# Substitutions in an antibody Fv against the bacterial protein PhnB

The surface covered by this Fv was a mostly helical patch on PhnB, a putative bacterial glyoxalase superfamily protein. It combined an exposed glutamate, a cluster of alanines flanked by histidines, and neighbouring strands and loops.

Target sequence: MTRTVFALARYEDPAKAIEFLAAAFGFTAHEVSKDDSGAVVHAELLVGDDMIMIGKGQPGGPGIYVAVDDPDAHHDHAKAAGATITMELVDQSYGSREYGCADIEGNTWFFGTYRP

Starting Fv: VH: EVKLLESGGGLVQPGGSLKLSCAASGFDEDLVRMNWVRQAPGKGLEWIGEISLSSGIINYTPSLKDKFIISRDNAKNTLYLQMIKVRSEDTALYYCVRHNLLDNRFESWGQGTLVTVSA VL: QAVVTQESALTTSPGETVTLTCRSSTGAVRRRPLPNWVQEKPDHLFTGLIGGPNNRFPGVPARFSGSLIGDKAALTITGAQTEDEAIYFCALREQFYWVFGGGTKLTVL

Here is the predicted structure of the unmutated complex.
């Protein structure tokens, strides 16, 4: 399936962010690019069949929703890894079990069972 | 090239404990996870778990999470595997493996250390 | 917990093209984006071949290539050589853990 839209999350320290997102959320680095000084400036993380992009810059863009099969286990793992829970696990009226959190640079994420 | 050398294997009785070590030539790359993998005699490879060198976050194969404790000491470039209440099926060569997130590769394997569990 | 399945054995001849496959019990490989292929030669000598869908390791011959075919990861050896006789393991990534397949013994006669 050819994708057209990709989320872009920005971080002051992309290398640390990539490691956190991979370890805490289960994303997988597919491509990582460095500048001439060796600093990470871009990455592409696989999330199941989808991809998100990582860039260097100020955090604080729109929240990103990610569908997961087991949001309870995902929540516990992310919290133990240092994510800040911003919305407790809840069953939403539209048939999704989900939670929300902030990562190590304050970017907002939501994880739930709903698949649009 | 990062070199890996496992040690601490040997003969252990069922119900015993054993702590394996993996000495690495370097531990200082940001996008690295260290892994433990085992191979029982005549069997394939079984992934045990991983630890992120930078964050210290640990993941295990779900069925193995109560049998092993992974840890590391970045100052000593050393990865550890604590084995708990070993059984005969834990007899295997235990490998330390470096995984690089930059290109998603199991890029370096140690030679393995043999653990033999016998009554 | 996922199970990864590979052919137990395949036989080929020098110069032939051979394809090894790898499938996850939890779904199509397209939903498991991290196939890794590892070669084991005698005395437990492990060499990484392919990371991700087709990232060949430095020094790995160009005859080795990775791909996704339907619901499976595939390793293709185009023009097999006698030194390619080995056991080939596939590893697939679940969200938080890896699963190795049982390995394929490739014989080159």
């Amino acid at each position: 399936m050819t994708r057209t839209v990709f989320a872009l999350a920005r971080y002051e320290d992309p290398a640390k962010a990539i490691e956190f997102l991979a370890a805490a959320f289960g994303f997988t680095a597919h491509e990582v690019s460095k500048d001439d000084s060796g600093a990470v400036v871009h990455a592409e993380l696989l999330v199941g069949d989808d991809m998100i992009m990582i860039g260097k810059g100020q955090p604080g863009g729109p929240g990103i929703y990610v569908a997961v099969d087991d949001p309870d286990a995902h929540h516990d793992h992310a919290k133990a890894a240092g994510a800040t829970i911003t919305m407790e696990l809840v069953d939403q009226s539209y048939g999704s079990r989900e939670y929300g959190c902030a990562d190590i640079e304050g970017n907002t994420w939501f994880f739930g069972t709903y698949r649009p | 090239e990062v070199k890996l050398l496992e040690s601490g294997g040997g003969l252990v009785q069922p119900g015993g404990s054993l702590k394996l070590s993996c000495a690495a030539s370097g531990f200082d790359e940001d996008l690295v996870r260290m892994n433990w993998v085992r191979q029982a005699p005549g069997k394939g490879l079984e992934w045990i778990g991983e630890i992120s060198l930078s964050s210290g976050i640990i993941n295990y194969t779900p069925s193995l999470k109560d049998k092993f404790i992974i840890s590391r000491d970045n100052a000593k470039n050393t990865l550890y595997l604590q084995m708990i209440k070993v059984r005969s099926e834990d007899t295997a060569l235990y490998y330390c493996v470096r995984h690089n997130l930059l290109d998603n590769r199991f890029e370096s394997w140690g030679q393995g250390t043999l653990v033999t569990v016998s009554a | 917990q996922a199970v990864v399945t590979q052919e137990s054995a395949l036989t080929t001849s020098p110069g032939e093209t051979v394809t090894l496959t790898c499938r996850s019990s939890t779904g199509a490989v397209r939903r498991r984006p991290l196939p890794n292929w590892v070669q084991e030669k005698p005395d437990h000598l492990f060499t990484g071949l392919i990371g991700g869908p087709n990232n060949r390791f430095p020094g790995v011959p160009a005859r080795f290539s990775g791909s996704l075919i339907g619901d499976k990861a595939a390793l293709t050896i185009t023009g097999a050589q006698t030194e390619d006789e080995a056991i080939y393991f596939c590893a697939l990534r679940e969200q938080f853990y890896w699963v190795f397949g049982g390995g394929t013994k490739l014989t080159v006669l």

Every structure and outcome here came from prediction, and nothing was measured. H: and L: mark the binder's heavy and light chains, and unprefixed residues belong to the target. Numbering is sequential along each chain, not by an antibody scheme.

## Step 1: H:I57V

H:Ile57, in CDR-H2, rested against Ala23 and Ala81. With valine there, the Fv was expected to bind about as well as the starting design, which remained the current lead. Valine reached both alanines, so the extra methyl group seemed dispensable.

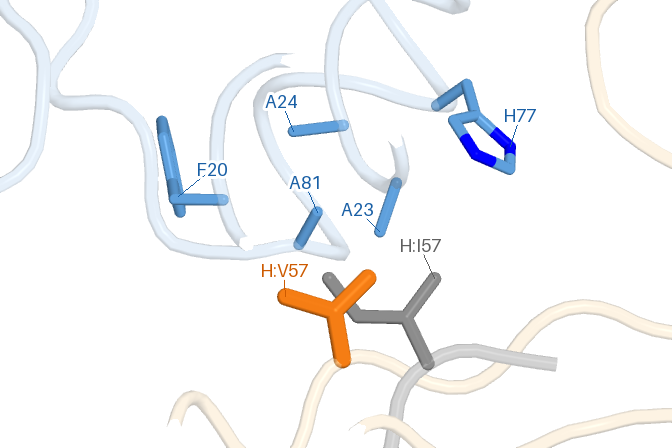
H:I57V near Ala23 and Ala81, with the old side chain in gray, the new one in orange and target residues in blue. Only one of the repeated predictions is pictured each time, with dashes for its possible hydrogen bonds; the text follows the consensus of the predictions, so the two can differ.

## Step 2: H:D30M

H:Asp30, in CDR-H1, lay against Ala15. The methionine variant was expected to be a far weaker binder and was dropped. It could not be placed reliably on the target, leaving no contacts to explain the loss.

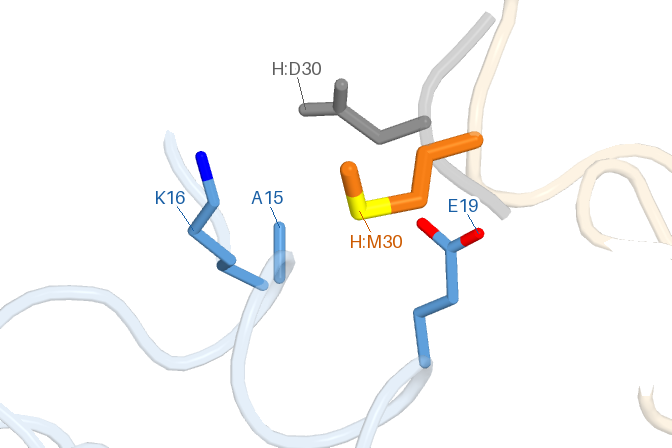
H:D30M beside Ala15, Lys16 and Glu19.

## Step 3: H:I57L

Leucine replaced H:Ile57 over Ala23 and Ala81. Predicted binding hardly changed, and isoleucine stayed. Leucine kept both contacts, suggesting tolerance for different aliphatic shapes, while a new salt bridge from H:Asp30 to Lys16 brought no evident benefit.

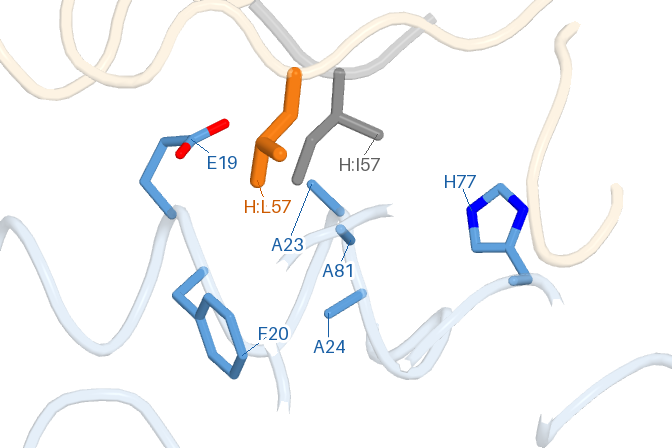
H:I57L with Phe20, Ala23 and Ala81.

## Step 4: H:I57E

The same isoleucine, touching the two alanines, became glutamate. A much weaker binder was expected, and the substitution was discarded. No dependable pose emerged, but burying a carboxylate against methyl groups would plausibly cost hydration without supplying a partner.

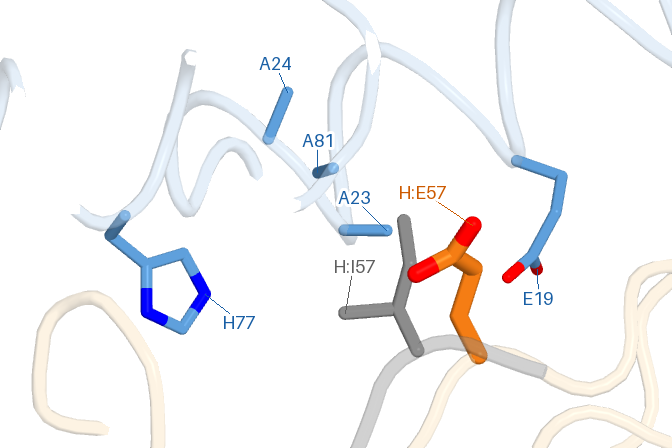
H:I57E with Glu19, Ala23 and Ala81.

## Step 5: H:L101A

H:Leu101, in CDR-H3, only grazed Glu19, Ala22, Ala29 and Val32. Alanine was expected to make a comparable binder, and leucine was retained. The smaller residue still brushed Glu19 and Ala29, while H:Leu31, L:Arg32 and L:Leu34 gained packing. The long side chain probably contributed little at this stage.

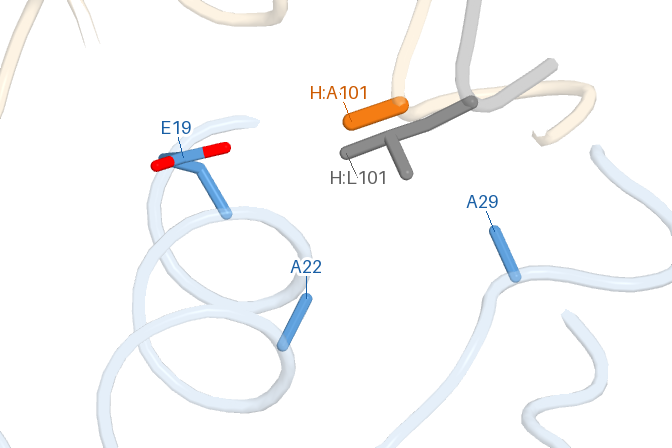
H:L101A near Glu19, Ala22 and Ala29.

## Step 6: L:P33R

L:Pro33, in CDR-L1, made only glancing contact with Leu46. The arginine variant was expected to be a stronger binder and became the current lead.

Arginine itself found no lasting partner on the target. Instead, H:Asn104 gained a hydrogen bond to the Ala29 backbone and the L:Arg32 backbone gained one to Thr28, while H:Arg33 lost its packing on Ala22. Proline restricts the backbone, so replacing it may have let the loop settle better along the strand.

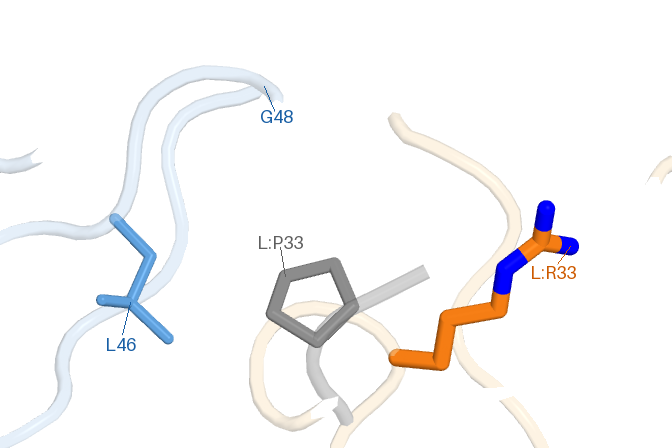
L:P33R beside Leu46 and Gly48.

## Step 7: L:F96S

L:Phe96, in CDR-L3, nestled among Ala24, Phe25, Gly26, His74 and His77. Serine there was expected to give a far weaker binder than the current lead and was rejected. The complex had no trustworthy pose, but serine was probably too small to replace the ring's broad packing.

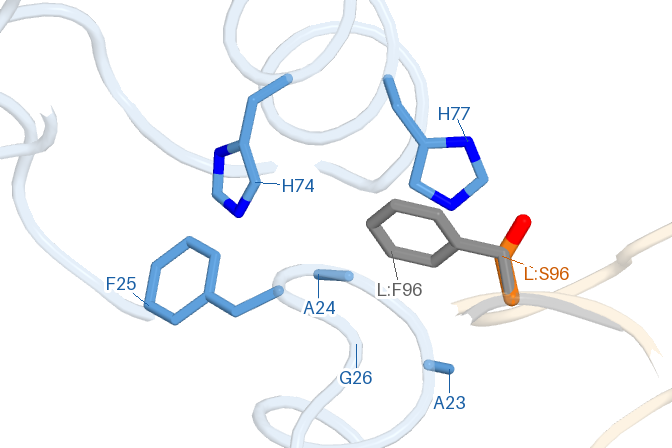
L:F96S, laid onto the earlier design's pose, with Phe25, Gly26, His74 and His77.

## Step 8: L:F96H

Histidine took the place of L:Phe96, which sat between the helix end at Phe25 and the His74/His77 pair. Expected binding was much weaker, so phenylalanine stayed. The pose was again uncertain. A ring alone apparently did not suffice, perhaps because imidazole is smaller and more polar than phenyl.

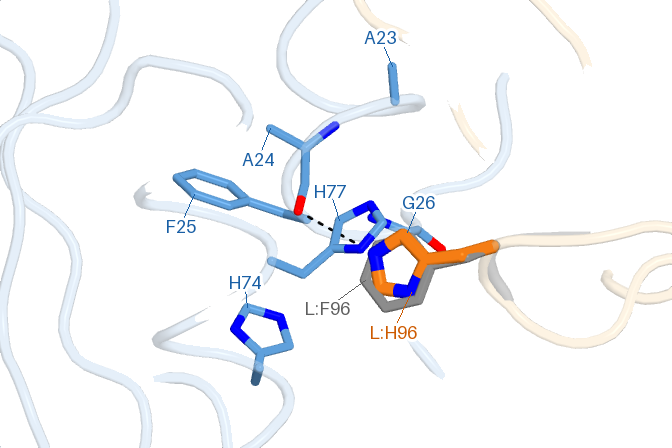
L:F96H among Phe25, Gly26, His74 and His77.

## Step 9: H:R33M

H:Arg33, in CDR-H1, had formed a salt bridge with Glu19 in the starting design, but in the current lead it merely skimmed Glu19, Ala22 and Ala23. With methionine, the Fv was expected to be a far stronger binder, and the substitution was carried forward.

Methionine only brushed Ala23. H:Asp30 gained packing on Ala15 but approached the like charges of Asp13 and Glu19. H:Ser52 lost its hydrogen bond to Glu19, and L:Gln95 left Gly26. These contacts did not explain the gain. One possibility is that a poorly paired arginine had been costly to bury.

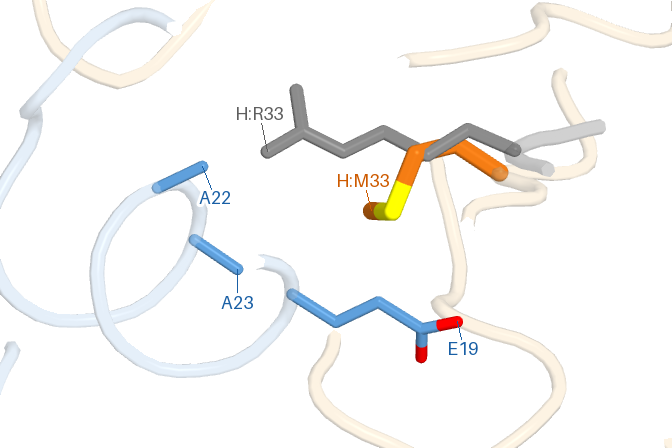
H:R33M near Glu19, Ala22 and Ala23.

## Step 10: H:S52H

H:Ser52, in CDR-H2, sat against Glu19. Histidine was expected to make a much weaker binder and was not kept. It leaned on Ala23 instead. Although L:Gln95 regained Gly26, H:Asn59 lost its hydrogen bond to the Ala23 backbone and L:Phe96 lost His74. The added bulk may have pushed these neighbours out of position.

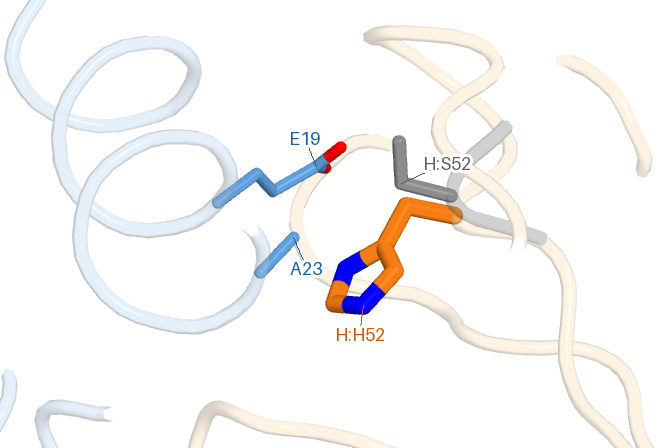
H:S52H beside Glu19 and Ala23.

## Step 11: H:I57V

H:Ile57 now touched Phe20 as well as Ala23 and Ala81. In this background, the valine variant was expected to be a stronger binder, and it became the current lead.

Valine preserved those contacts, and H:Ser55 gained packing on Phe20. H:Asp30 exchanged its acidic neighbours for a salt bridge with Lys34. The shorter side chain may have allowed a better seating of the heavy chain. Since the same substitution was neutral in step 1, its value evidently depended on the intervening changes.

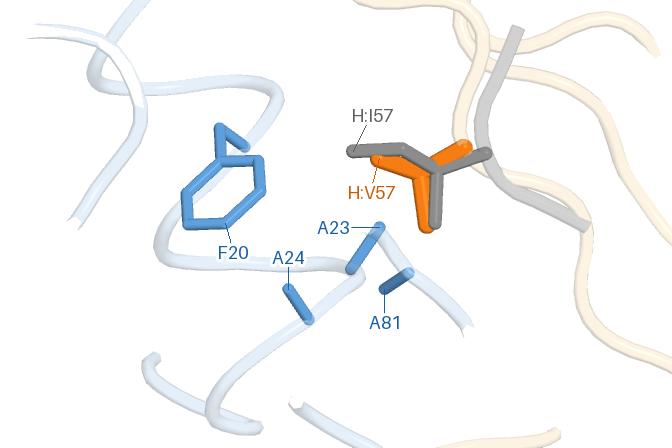
H:I57V with Phe20, Ala23, Ala24 and Ala81.

## Step 12: H:L31Y

H:Leu31, in CDR-H1, contacted Ala15 and Ile18, and its backbone hydrogen-bonded to Glu19. Tyrosine gave what was expected to be a far weaker binder, so leucine remained. The ring only grazed Ala15, Glu19 and Lys34, and both the H:Asp30 salt bridge and the L:Arg32 bond to Thr28 disappeared. It probably could not fit leucine's place on the helix.

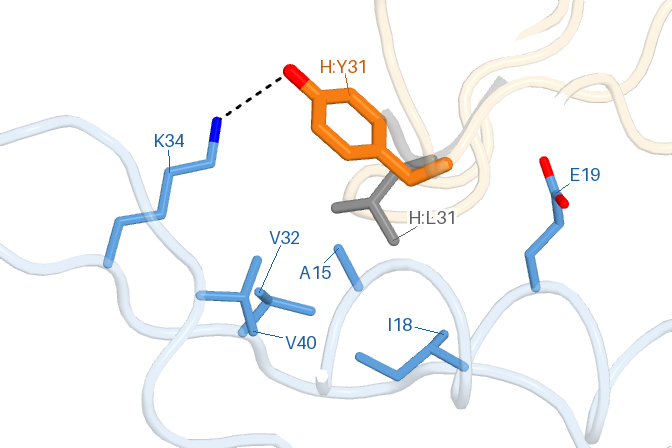
H:L31Y with Ala15, Ile18, Glu19 and Lys34.

## Step 13: H:S55R

H:Ser55, in CDR-H2, lay against Glu19 and Phe20 and made a backbone hydrogen bond to Glu19. A much weaker binder was expected with arginine, which was set aside. It reached Ile104 but gave up serine's contacts, and the Lys34 salt bridge was lost. A new bond from H:Ser54 to Glu19 apparently could not make up for this.

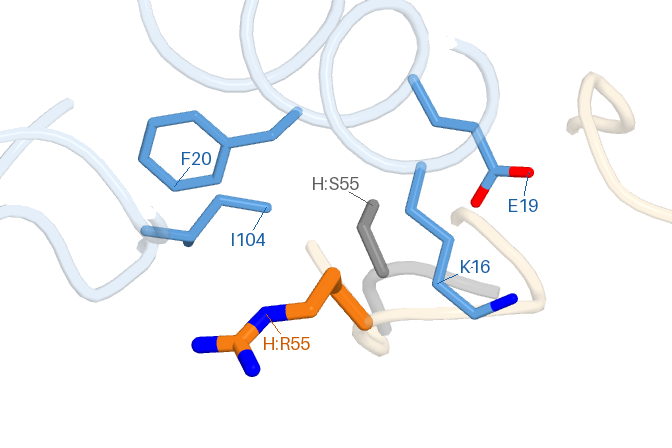
H:S55R with Lys16, Glu19, Phe20 and Ile104.

## Step 14: H:N59W

H:Asn59, in CDR-H2, hydrogen-bonded to His77 and the Ala23 backbone. The tryptophan variant was expected to bind far more weakly and was abandoned. The indole touched both residues but made neither bond, and contacts with Lys16 and Lys34 were lost elsewhere. Polar pairing seemed to matter more here than extra surface.

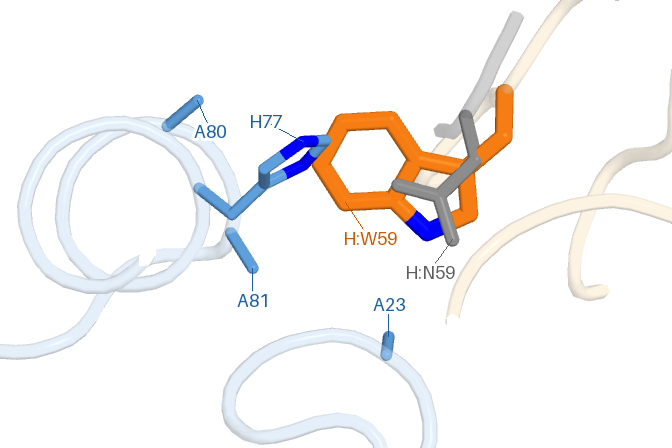
H:N59W near Ala23, His77, Ala80 and Ala81.

## Step 15: H:S54N

H:Ser54, in CDR-H2, touched Lys16 and bonded to Glu19 through its backbone. Asparagine left expected binding essentially level, and the current lead stood. It kept the backbone bond and added packing and another hydrogen bond with Glu19, gains possibly offset by losing the Lys16 contact and the Lys34 salt bridge.

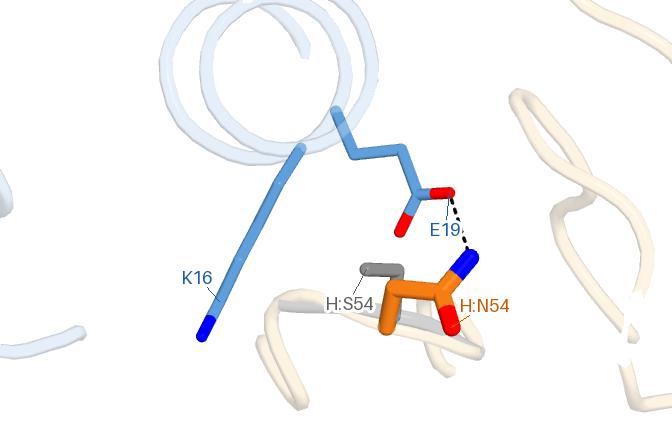
H:S54N beside Lys16 and Glu19.

## Step 16: H:S52L

Leucine replaced H:Ser52, which rested on Glu19. The result was expected to be a far weaker binder, and serine was retained. Leucine still touched Glu19, but H:Ser54 traded its backbone bond for a side-chain one and left Lys16, while H:Asp30 moved from Lys34 toward Glu19. Together with the histidine result, this suggested limited room.

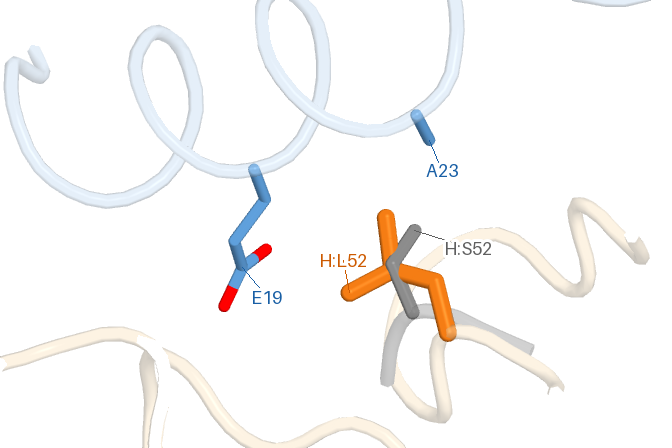
H:S52L near Glu19 and Ala23.

## Step 17: H:V57G

H:Val57 covered Phe20, Ala23 and Ala81. With glycine, a weaker binder was expected, so valine stayed. Glycine scarcely reached the alanines, and Glu19 lost its bond to H:Ser55 while gaining others to H:Val32 and H:Ser52. The missing nonpolar packing was the likely cost, perhaps along with a floppier loop.

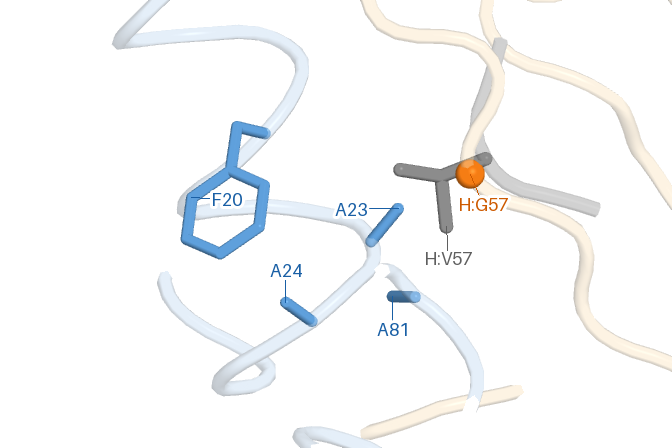
H:V57G with Phe20, Ala23, Ala24 and Ala81.

## The final design: L:P33R/H:R33M/H:I57V

The best design was the one reached in step 11, and it was expected to be a far stronger binder than the starting Fv. Its interface was predicted with confidence.

Final Fv: VH: EVKLLESGGGLVQPGGSLKLSCAASGFDEDLVMMNWVRQAPGKGLEWIGEISLSSGVINYTPSLKDKFIISRDNAKNTLYLQMIKVRSEDTALYYCVRHNLLDNRFESWGQGTLVTVSA VL: QAVVTQESALTTSPGETVTLTCRSSTGAVRRRRLPNWVQEKPDHLFTGLIGGPNNRFPGVPARFSGSLIGDKAALTITGAQTEDEAIYFCALREQFYWVFGGGTKLTVL

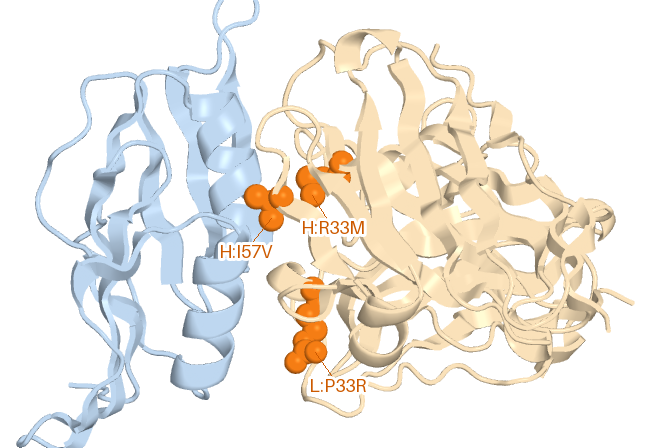
The whole final complex, with PhnB in pale blue, the Fv in pale orange and the side chains that differ from the start as orange spheres.

## What PhnB wants from a binder

The predictions favored surrounding Glu19 with backbone hydrogen bonds from H:Leu31, H:Ser54 and H:Ser55. Small residues suited H:52 and H:55, whereas H:54 also accepted asparagine. H:Asn59 supplied polar links to Ala23 and His77.

Nonpolar packing was best served by leucine at H:31, the phenyl ring of L:Phe96 and a modest aliphatic residue at H:57, ultimately valine. At the edges, H:Asp30 paired with Lys34 and L:Arg32 with Asp49. Methionine at H:33 and arginine at L:33 were favored despite little direct contact, so positions beside the interface also deserved attention.

The predictions argued against bulk at H:52 or H:55, large aromatics at H:31 or H:59, methionine at H:30, glutamate or glycine at H:57, and smaller, more polar replacements for L:Phe96.